Client: Let's start with the sequences. The target is a phage protein from Nostocaceae, possibly one domain of it: MQIKTITYKRIFNAGSYESKHLEMFAEIFEGEDAEEAASRLMEKVERKVREDASQQIESEISQLKQELHDLKKEVERLKAEKDELAGAEEPNPDDIPFDSSTTSNELGNF
The starting binder is an 82-residue minibinder: NHHRRYDERELAIRLGGARLRLVQDSDGNVTAEFRGDPSLDDLRSLADAIRAARRVGFDDRAMARAMRLLARAYIRVVEAQQ

Here is the predicted structure of the unmutated complex.
């Protein structure tokens, strides 16, 4: 009996507070080439590591897009609030209407 | 700042009454352990499996440490046959 088991593990931190663990295990059958079996096992783990890293990057991009969208909404809200304050700070006596029919027509003319 | 890029790989092989464990982190630090009483055939199989490890990113330091462990085990087996 040559080699009974092979285990290959990767542990990595992808910019979070948590480590990721990826591990695979293989039993070696009689007549199997030990070098090739080890190579196949380790390559499977490395491929999975690359796939998980890609999925994590895609998730982070989606989160950043949502944050950008929320920030754009906040900018528009602050712009609207600023415009209201500017209008409230500049009452001009010439802009005070006293004729209700004239006031309606002026607002509706564009 | 390399201590922000934590990454580690570990290969563990068990056969007969022997176990080999090889670990290398992204800084290149190596841990290598060998236990047990292998046959000469076991050592040959371990060497073959360790050769595959180079293909997935174990570097010359890790390979040298693992091969030194196997060489010391080989000497012990040969001396025990005398």
């Amino acid at each position: 009996m040559q080699i009974k088991t092979i285990t290959y593990k990767r542990i990595f931190n992808a910019g979070s507070y948590e480590s990721k663990h990826l591990e695979m295990f293989a039993e070696i059958f009689e007549g199997e080439d030990a070098e090739e079996a080890a190579s196949r096992l380790m390559e499977k783990v490395e491929r999975k590591v690359r796939e998980d890293a890609s999925q994590q990057i895609e998730s982070e991009i989606s989160q950043l897009k949502q944050e950008l969208h929320d920030l754009k909404k906040e900018v528009e809200r602050l712009k609207a609030e600023k415009d209201e304050l500017a209008g409230a700070e500049e009452p001009n006596p010439d802009d005070i209407p006293f004729d209700s029919s004239t006031t309606s027509n002026e607002l509706g003319n564009f | 700042n390399h201590h922000r890029r934590y990454d580690e790989r570990e290969l563990a092989i068990r056969l007969g009454g022997a176990r080999l464990r090889l670990v290398q982190d992204s800084d290149g630090n190596v841990t290598a352990e060998f236990r047990g009483d292998p046959s000469l055939d076991d050592l040959r199989s371990l060497a073959d499996a360790i050769r595959a490890a180079r293909r997935v990113g174990f570097d010359d330091r890790a390979m040298a440490r693992a091969m030194r462990l196997l060489a010391r085990a080989y000497i012990r087996v040969v001396e025990a046959q005398q």
Where do the two meet?

Consultant: On two neighbouring surfaces of the target. One is a strand, roughly K4 to F12, with the loop residues Q2, I3 and N13 at its ends. The other is a helix, roughly A34 to E46, with D33 just before it. The binder's first strand pairs with the target strand through backbone hydrogen bonds, while its first helix lies against the target helix. The target strand carries positive charge at K4, K9 and R10; the target helix carries negative charge at E35, E36 and E46, with M42 as a greasy spot. Nothing here is measured in a lab: the structures and the effects on binding are all a model's predictions.

Client: The first round combines E10S, L15M and A49G. In the starting binder, E10 on the strand pairs with the target's K9 through its backbone and rests against it, L15 only grazes I3 and K4, and A49 on the helix sits near A34 and A38. What happens?

Consultant: Predicted binding is reduced, so the starting design remains the parent. S10 keeps the backbone bond but no longer rests against K9. M15 reaches the target's Q2, while G49 touches nothing steadily, and nearby A52 loses S39. A likely reason is that serine and glycine offer less side chain to the target, though the three mutations aren't separated.

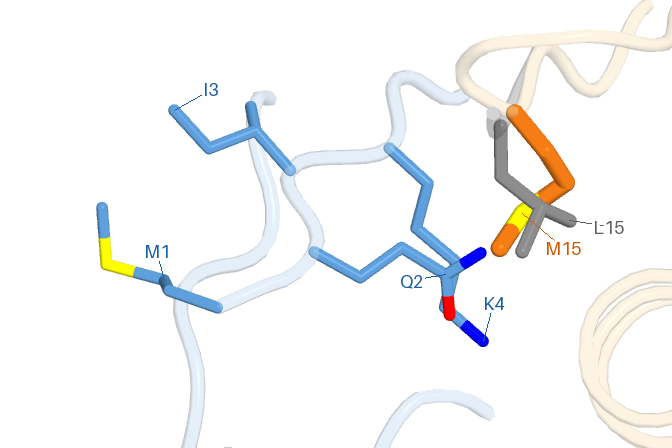
L15M on the binder strand, old side chain gray and new one orange, with target residues M1, Q2, I3 and K4 in blue. Each close-up shows one of several predicted models, with close polar atoms joined by dashes; a bond that most other predictions lack is treated as absent in the text.

Client: Next come E8F, D42S and R55L. The parent's E8 pairs with the target's I11, rests on it and has a backbone hydrogen bond to R10. D42 sits close to Q2, and R55 forms a salt bridge with E35.

Consultant: A large predicted loss; the parent stays. The model finds no trustworthy arrangement for this complex, so there are no new contacts to read. Leucine cannot replace the charge that R55 offers E35, which may contribute, but phenylalanine and serine arrive in the same round.

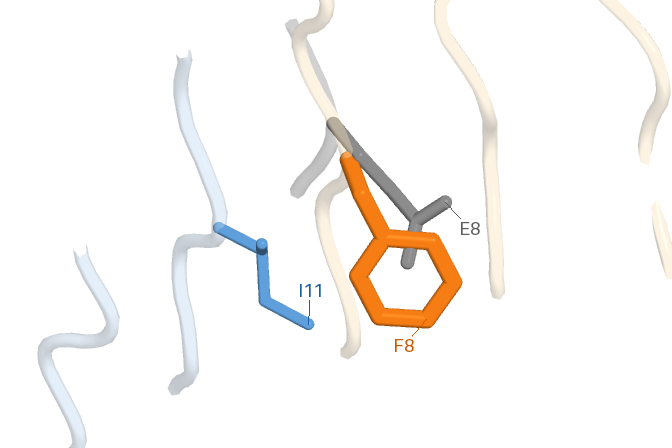
E8F on the binder strand, shown with target residue I11.

Client: The third round is Y6F, D7I and R55V. Y6 rests on the target's I11 and shares a backbone bond with N13, D7 has a salt bridge with R10, and R55 has the one with E35.

Consultant: It scores far below the parent in the predictions, and is dropped. Again the modelled complex is too uncertain to interpret contact by contact. Isoleucine and valine remove two charges that face opposite charges on the target, a plausible cause of the loss. Y6F can't be judged on its own.

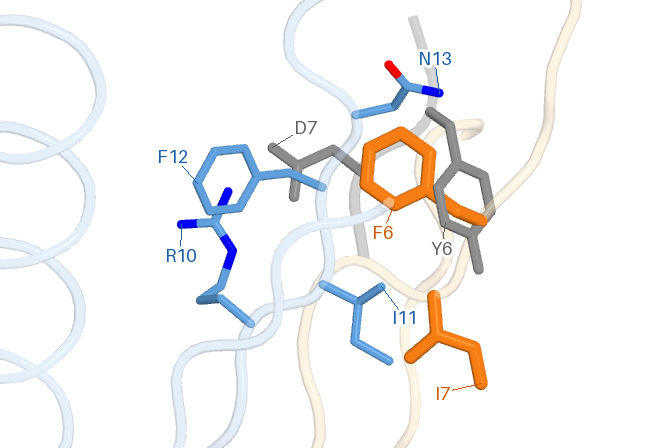
Y6F and D7I, with the variant laid onto the earlier design's pose, near target residues R10, I11, F12 and N13.

Client: Then D7L, R9N and L15A. D7 still bridges to R10. R9 does several things: it hydrogen-bonds to the target's Y8, rests on Y8 and R10, and forms a salt bridge with E46, despite sitting near the like charge of R10. L15 grazes I3 and K4.

Consultant: Another large predicted loss, with no dependable pose, so the parent is unchanged. Both D7 and R9 give up a charge that is paired in the parent, which probably hurts. How much L15A adds is unknown.

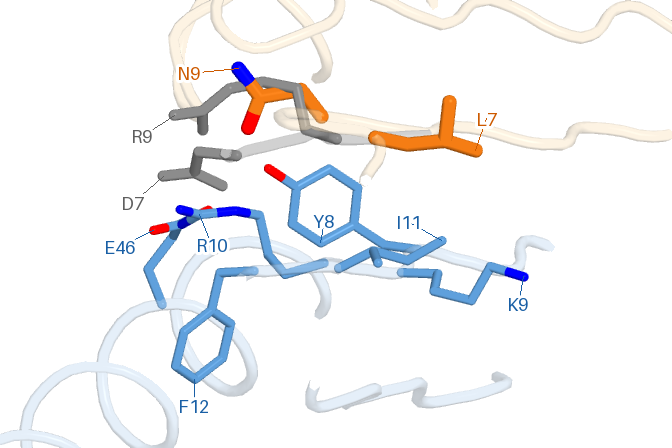
D7L and R9N, with the variant laid onto the earlier design's pose, near target residues Y8, K9, R10, I11, F12 and E46.

Client: Round five has A12T, L15V and S45I. A12 pairs with the target's T7 through its backbone, L15 makes its light contact with I3 and K4, and S45 on the helix only brushes A34.

Consultant: Predicted binding is improved, and this design becomes the parent. T12 keeps the backbone bond to T7. V15 now rests on Q2 and K4, I45 settles against K4, and A49 gains A34, although A53 loses its firm contact with M42. The extra greasy contact beside K4's long side chain may be what helps, but the predicted gain belongs to the trio.

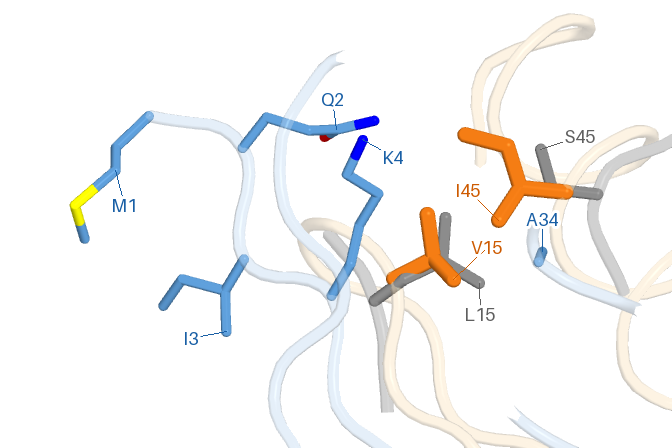
L15V and S45I, shown with target residues M1, Q2, I3, K4 and A34.

Client: From that parent, the next round takes T12M, R51H and A53M. T12 has its backbone bond to T7, R51 rests on E35 and forms a salt bridge with it, and A53 lies at the edge of M42.

Consultant: This one scores below the parent in the predictions and isn't kept. M12 holds the backbone bond, and M53 gets no closer to M42, though F58 now reaches that methionine. H51 still rests on E35 but loses the salt bridge. Histidine is a weaker partner for an acid than arginine is, which may explain part of the result.

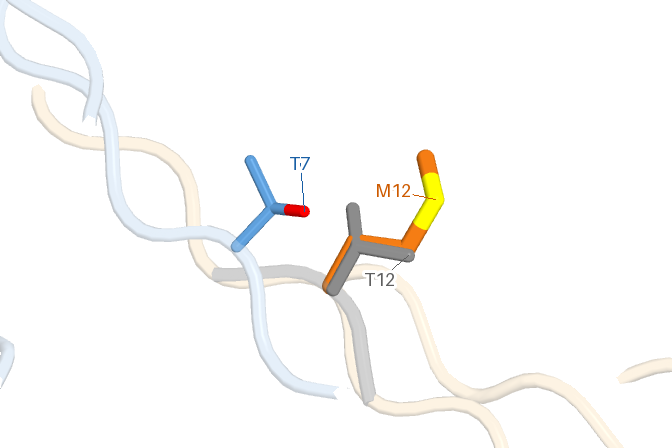
T12M on the binder strand, shown with target residue T7.

Client: Now D7E, D48R and D59S. D7 bridges to the target's R10, D48 sits loosely by A34 and E35, and D59 touches nothing steadily.

Consultant: A predicted gain, so all three mutations carry forward in the new parent. E7 keeps the salt bridge to R10, rests on F12 and hydrogen-bonds to the backbone of N13, while Y6 loses its own backbone bond there. R48 forms salt bridges with D33 and E35. Turning a negative charge positive beside two acids probably helps, but the share due to D7E isn't isolated. S59 still makes no contact.

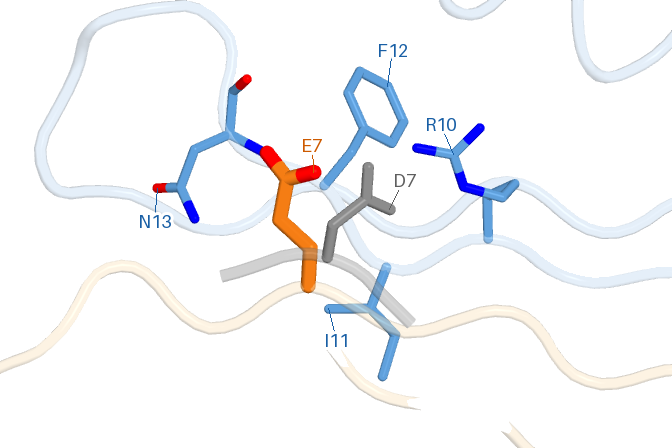
D7E in the binder's loop, shown with target residues R10, I11, F12 and N13.

Client: What about R4H, R5F and E8Q? R4 has no steady contact, R5 only skims the target's N13, and E8 pairs with I11 and rests on it.

Consultant: Predicted binding is essentially unchanged, and the parent is retained. F5 now lies against N13, H4 remains idle, and Q8 reproduces both contacts with I11. The negative charge at position 8 seems dispensable, plausibly because the pairing there runs through the backbone.

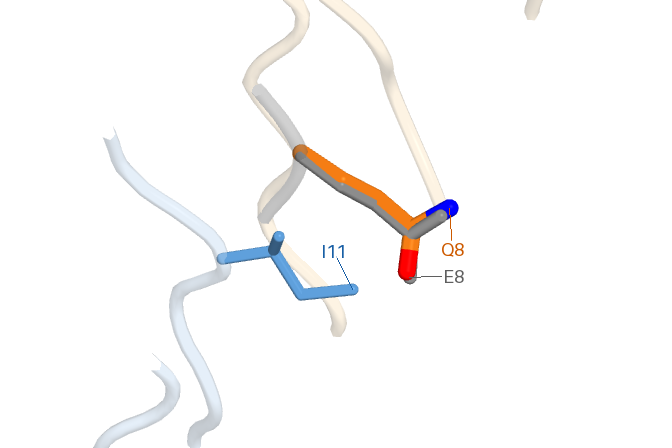
E8Q on the binder strand, shown with target residue I11.

Client: A close relative follows: R5F and E8Q again, this time with L46M. L46 is on the helix but makes no steady contact with the target.

Consultant: No real predicted difference from the parent, which stays in place. F5 again rests on N13, Q8 keeps I11, and M46 remains off the interface. V15 loses K4 and R48 loses A34, yet the prediction holds level, so those two contacts may not count for much individually.

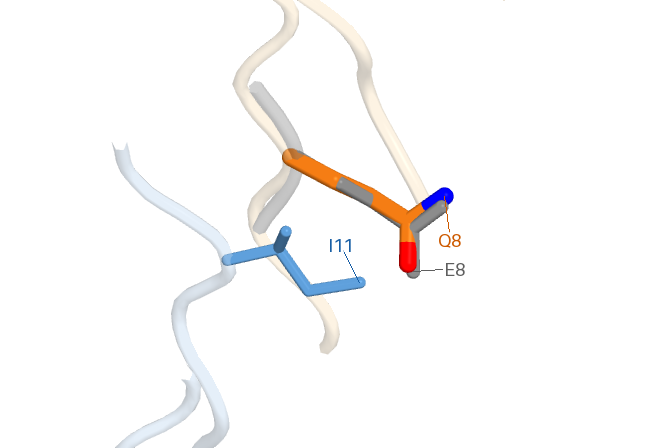
E8Q, here alongside R5F and L46M, shown with target residue I11.

Client: The next round puts three aromatics on the helix: A49Y, A53F and R55Y. A49 rests on A34, A53 sits near M42, and R55 is busy, with salt bridges to E35 and E36 and a hydrogen bond to S39.

Consultant: A far lower predicted result, with no pose to rely on; the parent stands. Two small alanines facing the target helix become bulky rings, which probably don't fit between the helices. Losing arginine's charge at position 55 could matter as well.

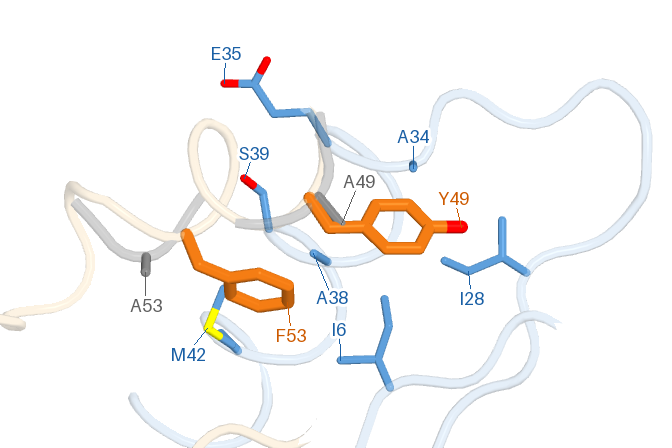
A49Y and A53F, with the variant laid onto the earlier design's pose, near target residues I6, I28, A34, E35, A38, S39 and M42.

Client: Then E10D, R14L and A53E. E10 and R14 both pair through their backbones, with the target's K9 and T5 respectively, and A53 is still at the edge of M42.

Consultant: Predicted binding is greatly reduced, and the round is set aside. The complex isn't modelled with any confidence, so the contacts don't show which mutation is responsible. One suspect is A53E, which puts a charge beside greasy M42 on an already acidic helix.

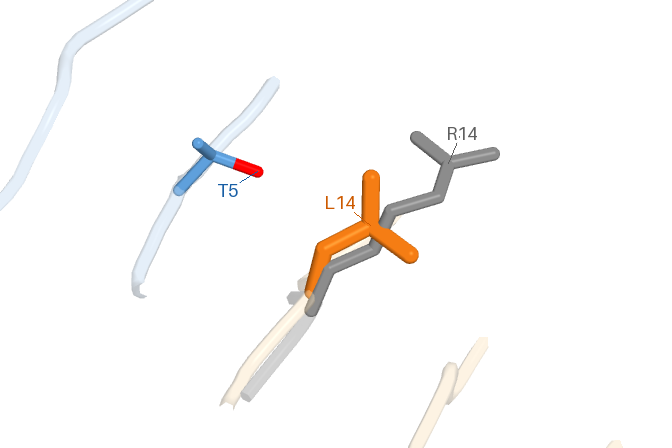
R14L, with the variant laid onto the earlier design's pose, near target residue T5.

Client: Next, E8K, I13L and V15A. E8 has its two contacts with I11, I13 lightly touches T5, and V15 rests on Q2 and K4.

Consultant: It falls far below the parent in the predictions, so nothing carries over. K8 keeps both contacts with I11, and L13 even gains one with I6. A15 is left merely skimming I3 and K4. Alanine is probably too short to fill valine's place, although that alone may not account for so large a loss.

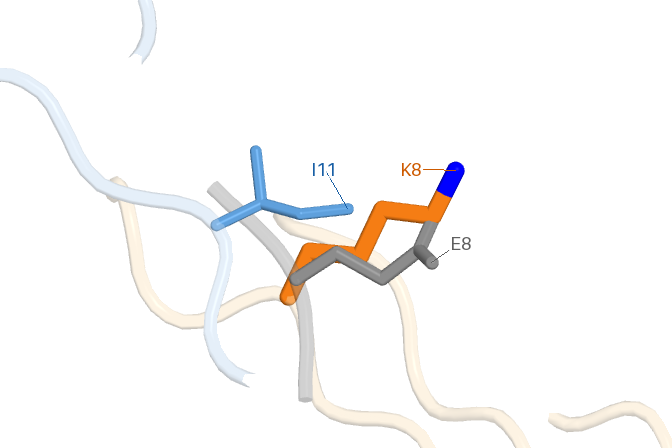
E8K on the binder strand, shown with target residue I11.

Client: Now H3Y, D42Y and A53E. H3 has no steady contact, D42 hydrogen-bonds to the target's Q2, and A53 is near M42.

Consultant: A large predicted loss, and the parent holds. Neither Y3, Y42 nor E53 finds a steady contact. Elsewhere, E7 loses F12, and R48 loses both D33 and A34. The damage reaches beyond the mutated positions, and the contacts don't say which change starts it.

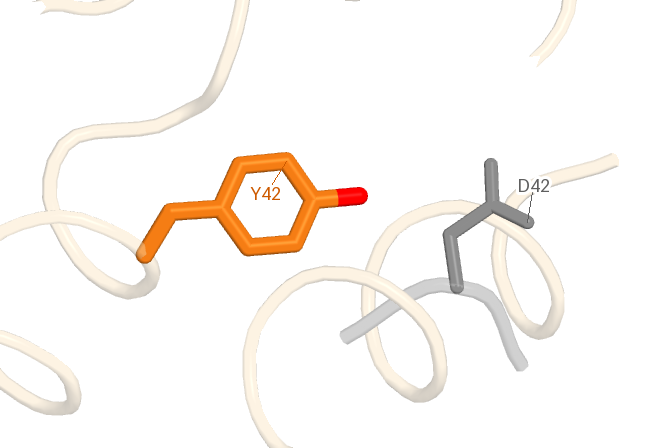
D42Y, with the old binder laid onto the new pose; no target residue lies close enough to be drawn.

Client: How about E7D, E8D and A53N? E7 holds R10, F12 and the backbone of N13, E8 has I11, and A53 keeps its place by M42.

Consultant: Predicted binding drops sharply, without a credible pose, so the parent is kept. E7D and E8D preserve the charge but shorten the side chain, while A53N puts a polar group near M42. Any of these could contribute, and this round can't tell them apart.

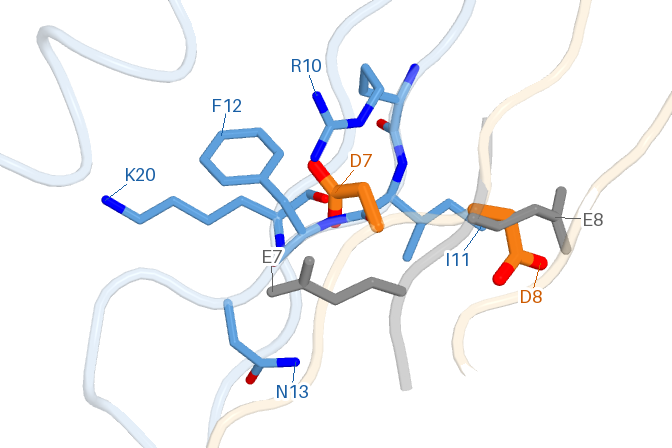
E7D and E8D, with the variant laid onto the earlier design's pose, near target residues R10, I11, F12, N13 and K20.

Client: E7D returns in the next round with R5Y and T12R. R5 skims N13, and T12 has its backbone bond to T7.

Consultant: This time the predictions put it level with the parent, which isn't replaced. D7 retains only the salt bridge to R10, but Y6 regains its backbone bond with N13. R12 keeps the T7 pairing, rests on T7 and adds a salt bridge with the target's E23, an expected match of opposite charges. That may offset what E7D gives up.

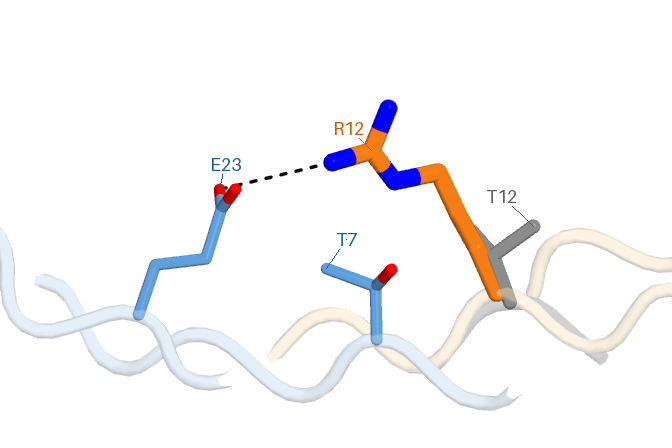
T12R on the binder strand, shown with target residues T7 and E23.

Client: Then E7N, A52R and R54E. E7 has its three partners, A52 rests on A38 and S39, and R54 points at nothing in particular.

Consultant: A big predicted loss; the parent remains. N7 keeps a hydrogen bond to R10 but, being uncharged, no salt bridge. R52 bridges to E35 and E36, yet R55 loses its own bridge to E35, so the new arginine may partly be competing for the same acid. E54 has no steady contact.

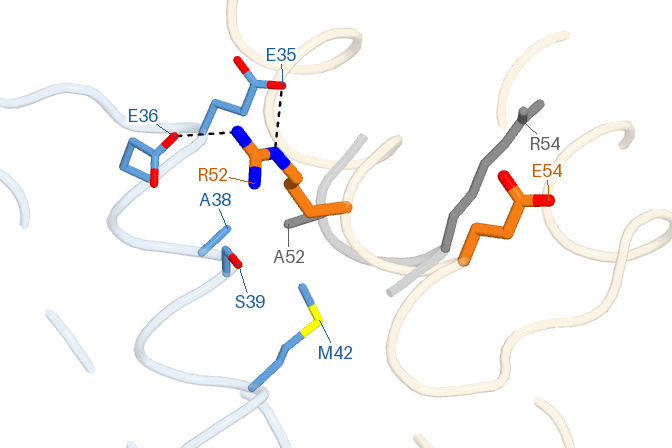
A52R and R54E on the binder helix, shown with target residues E35, E36, A38, S39 and M42.

Client: Another combination: E7D, E8Q and T12R. The old contacts are the familiar ones: R10, F12 and N13 for E7, I11 for E8, and T7 for T12.

Consultant: Predicted binding is about the same, and the parent doesn't change. D7 keeps R10, Q8 keeps I11, and R12 again pairs its charge with E23. Y6 also recovers its bond with N13. As before, the added charge pair may balance the contacts lost at position 7.

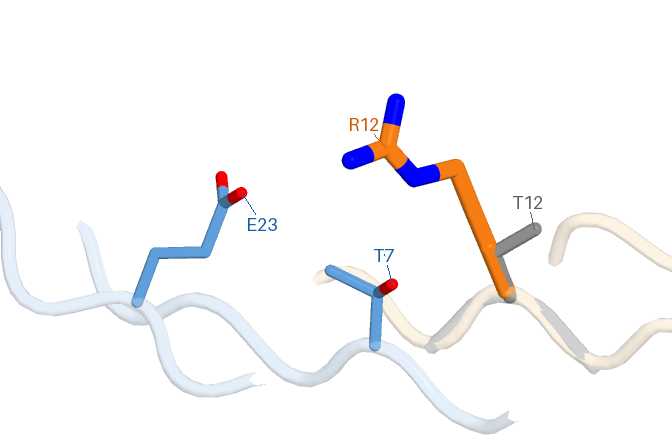
T12R, here alongside E7D and E8Q, shown with target residues T7 and E23.

Client: And R5M, G16K and A52M? R5 is near N13, G16 pairs with the target's I3 through its backbone, and A52 rests on A38 and S39.

Consultant: It scores far below the parent in the predictions and is rejected. M5 has no steady contact. K16 rests on M1 but loses the backbone bond to I3. M52 shifts to E35 and S39, while A49 and R48 both lose A34. The larger methionine may push the helices apart, though G16K is an equally good suspect.

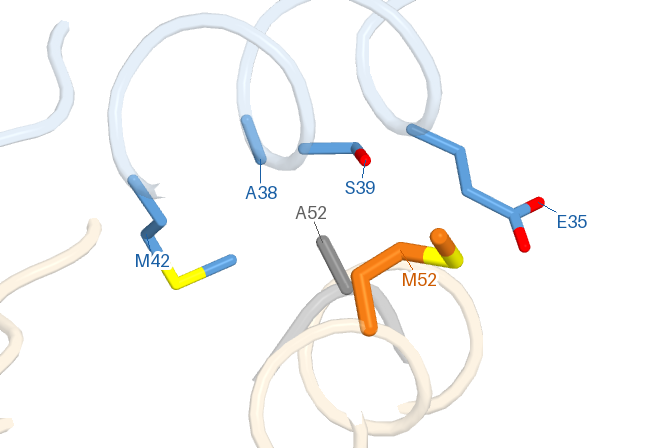
A52M on the binder helix, shown with target residues E35, A38, S39 and M42.

Client: So which design comes out on top?

Consultant: The current parent, predicted to bind far better than the starting design. It carries D7E, A12T, L15V, S45I, D48R and D59S: NHHRRYEERELTIRVGGARLRLVQDSDGNVTAEFRGDPSLDDLRILARAIRAARRVGFSDRAMARAMRLLARAYIRVVEAQQ

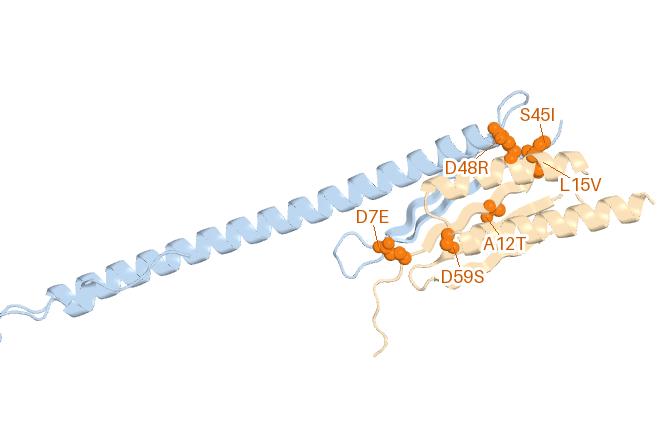
The whole complex, target in pale blue and binder in pale orange, with side chains that differ from the start as orange spheres.

Client: What does this target want from a binder?

Consultant: The predictions favor a strand that pairs with the target strand, and a helix with small residues and arginines facing the target's acidic helix. On the strand side, position 7 wants an acid for R10: aspartate can stand in for glutamate in some combinations, whereas isoleucine, leucine and asparagine all appear in heavy losses. Position 8 accepts glutamate or glutamine; phenylalanine, lysine and aspartate come with large losses. R9 is worth keeping for Y8 and E46. Position 12 tolerates threonine or arginine, and valine is the best-supported choice at 15, where alanine and methionine fare worse in company.

On the helix, R48, R51 and R55 answer the target's acids, and every replacement tried at 51 or 55 comes with a predicted loss. I45 suits the spot by K4. Positions 49, 52 and 53 favor alanine: bulky or charged substitutes there always accompany losses. D42, with its bond to Q2, and G16, with its bond to I3, are also safer left alone.

The things to avoid are greasy residues where a charge is paired, and bulk where the helices meet. Since the mutations come in threes, most of these are leanings rather than proofs, and single changes would be the way to test them.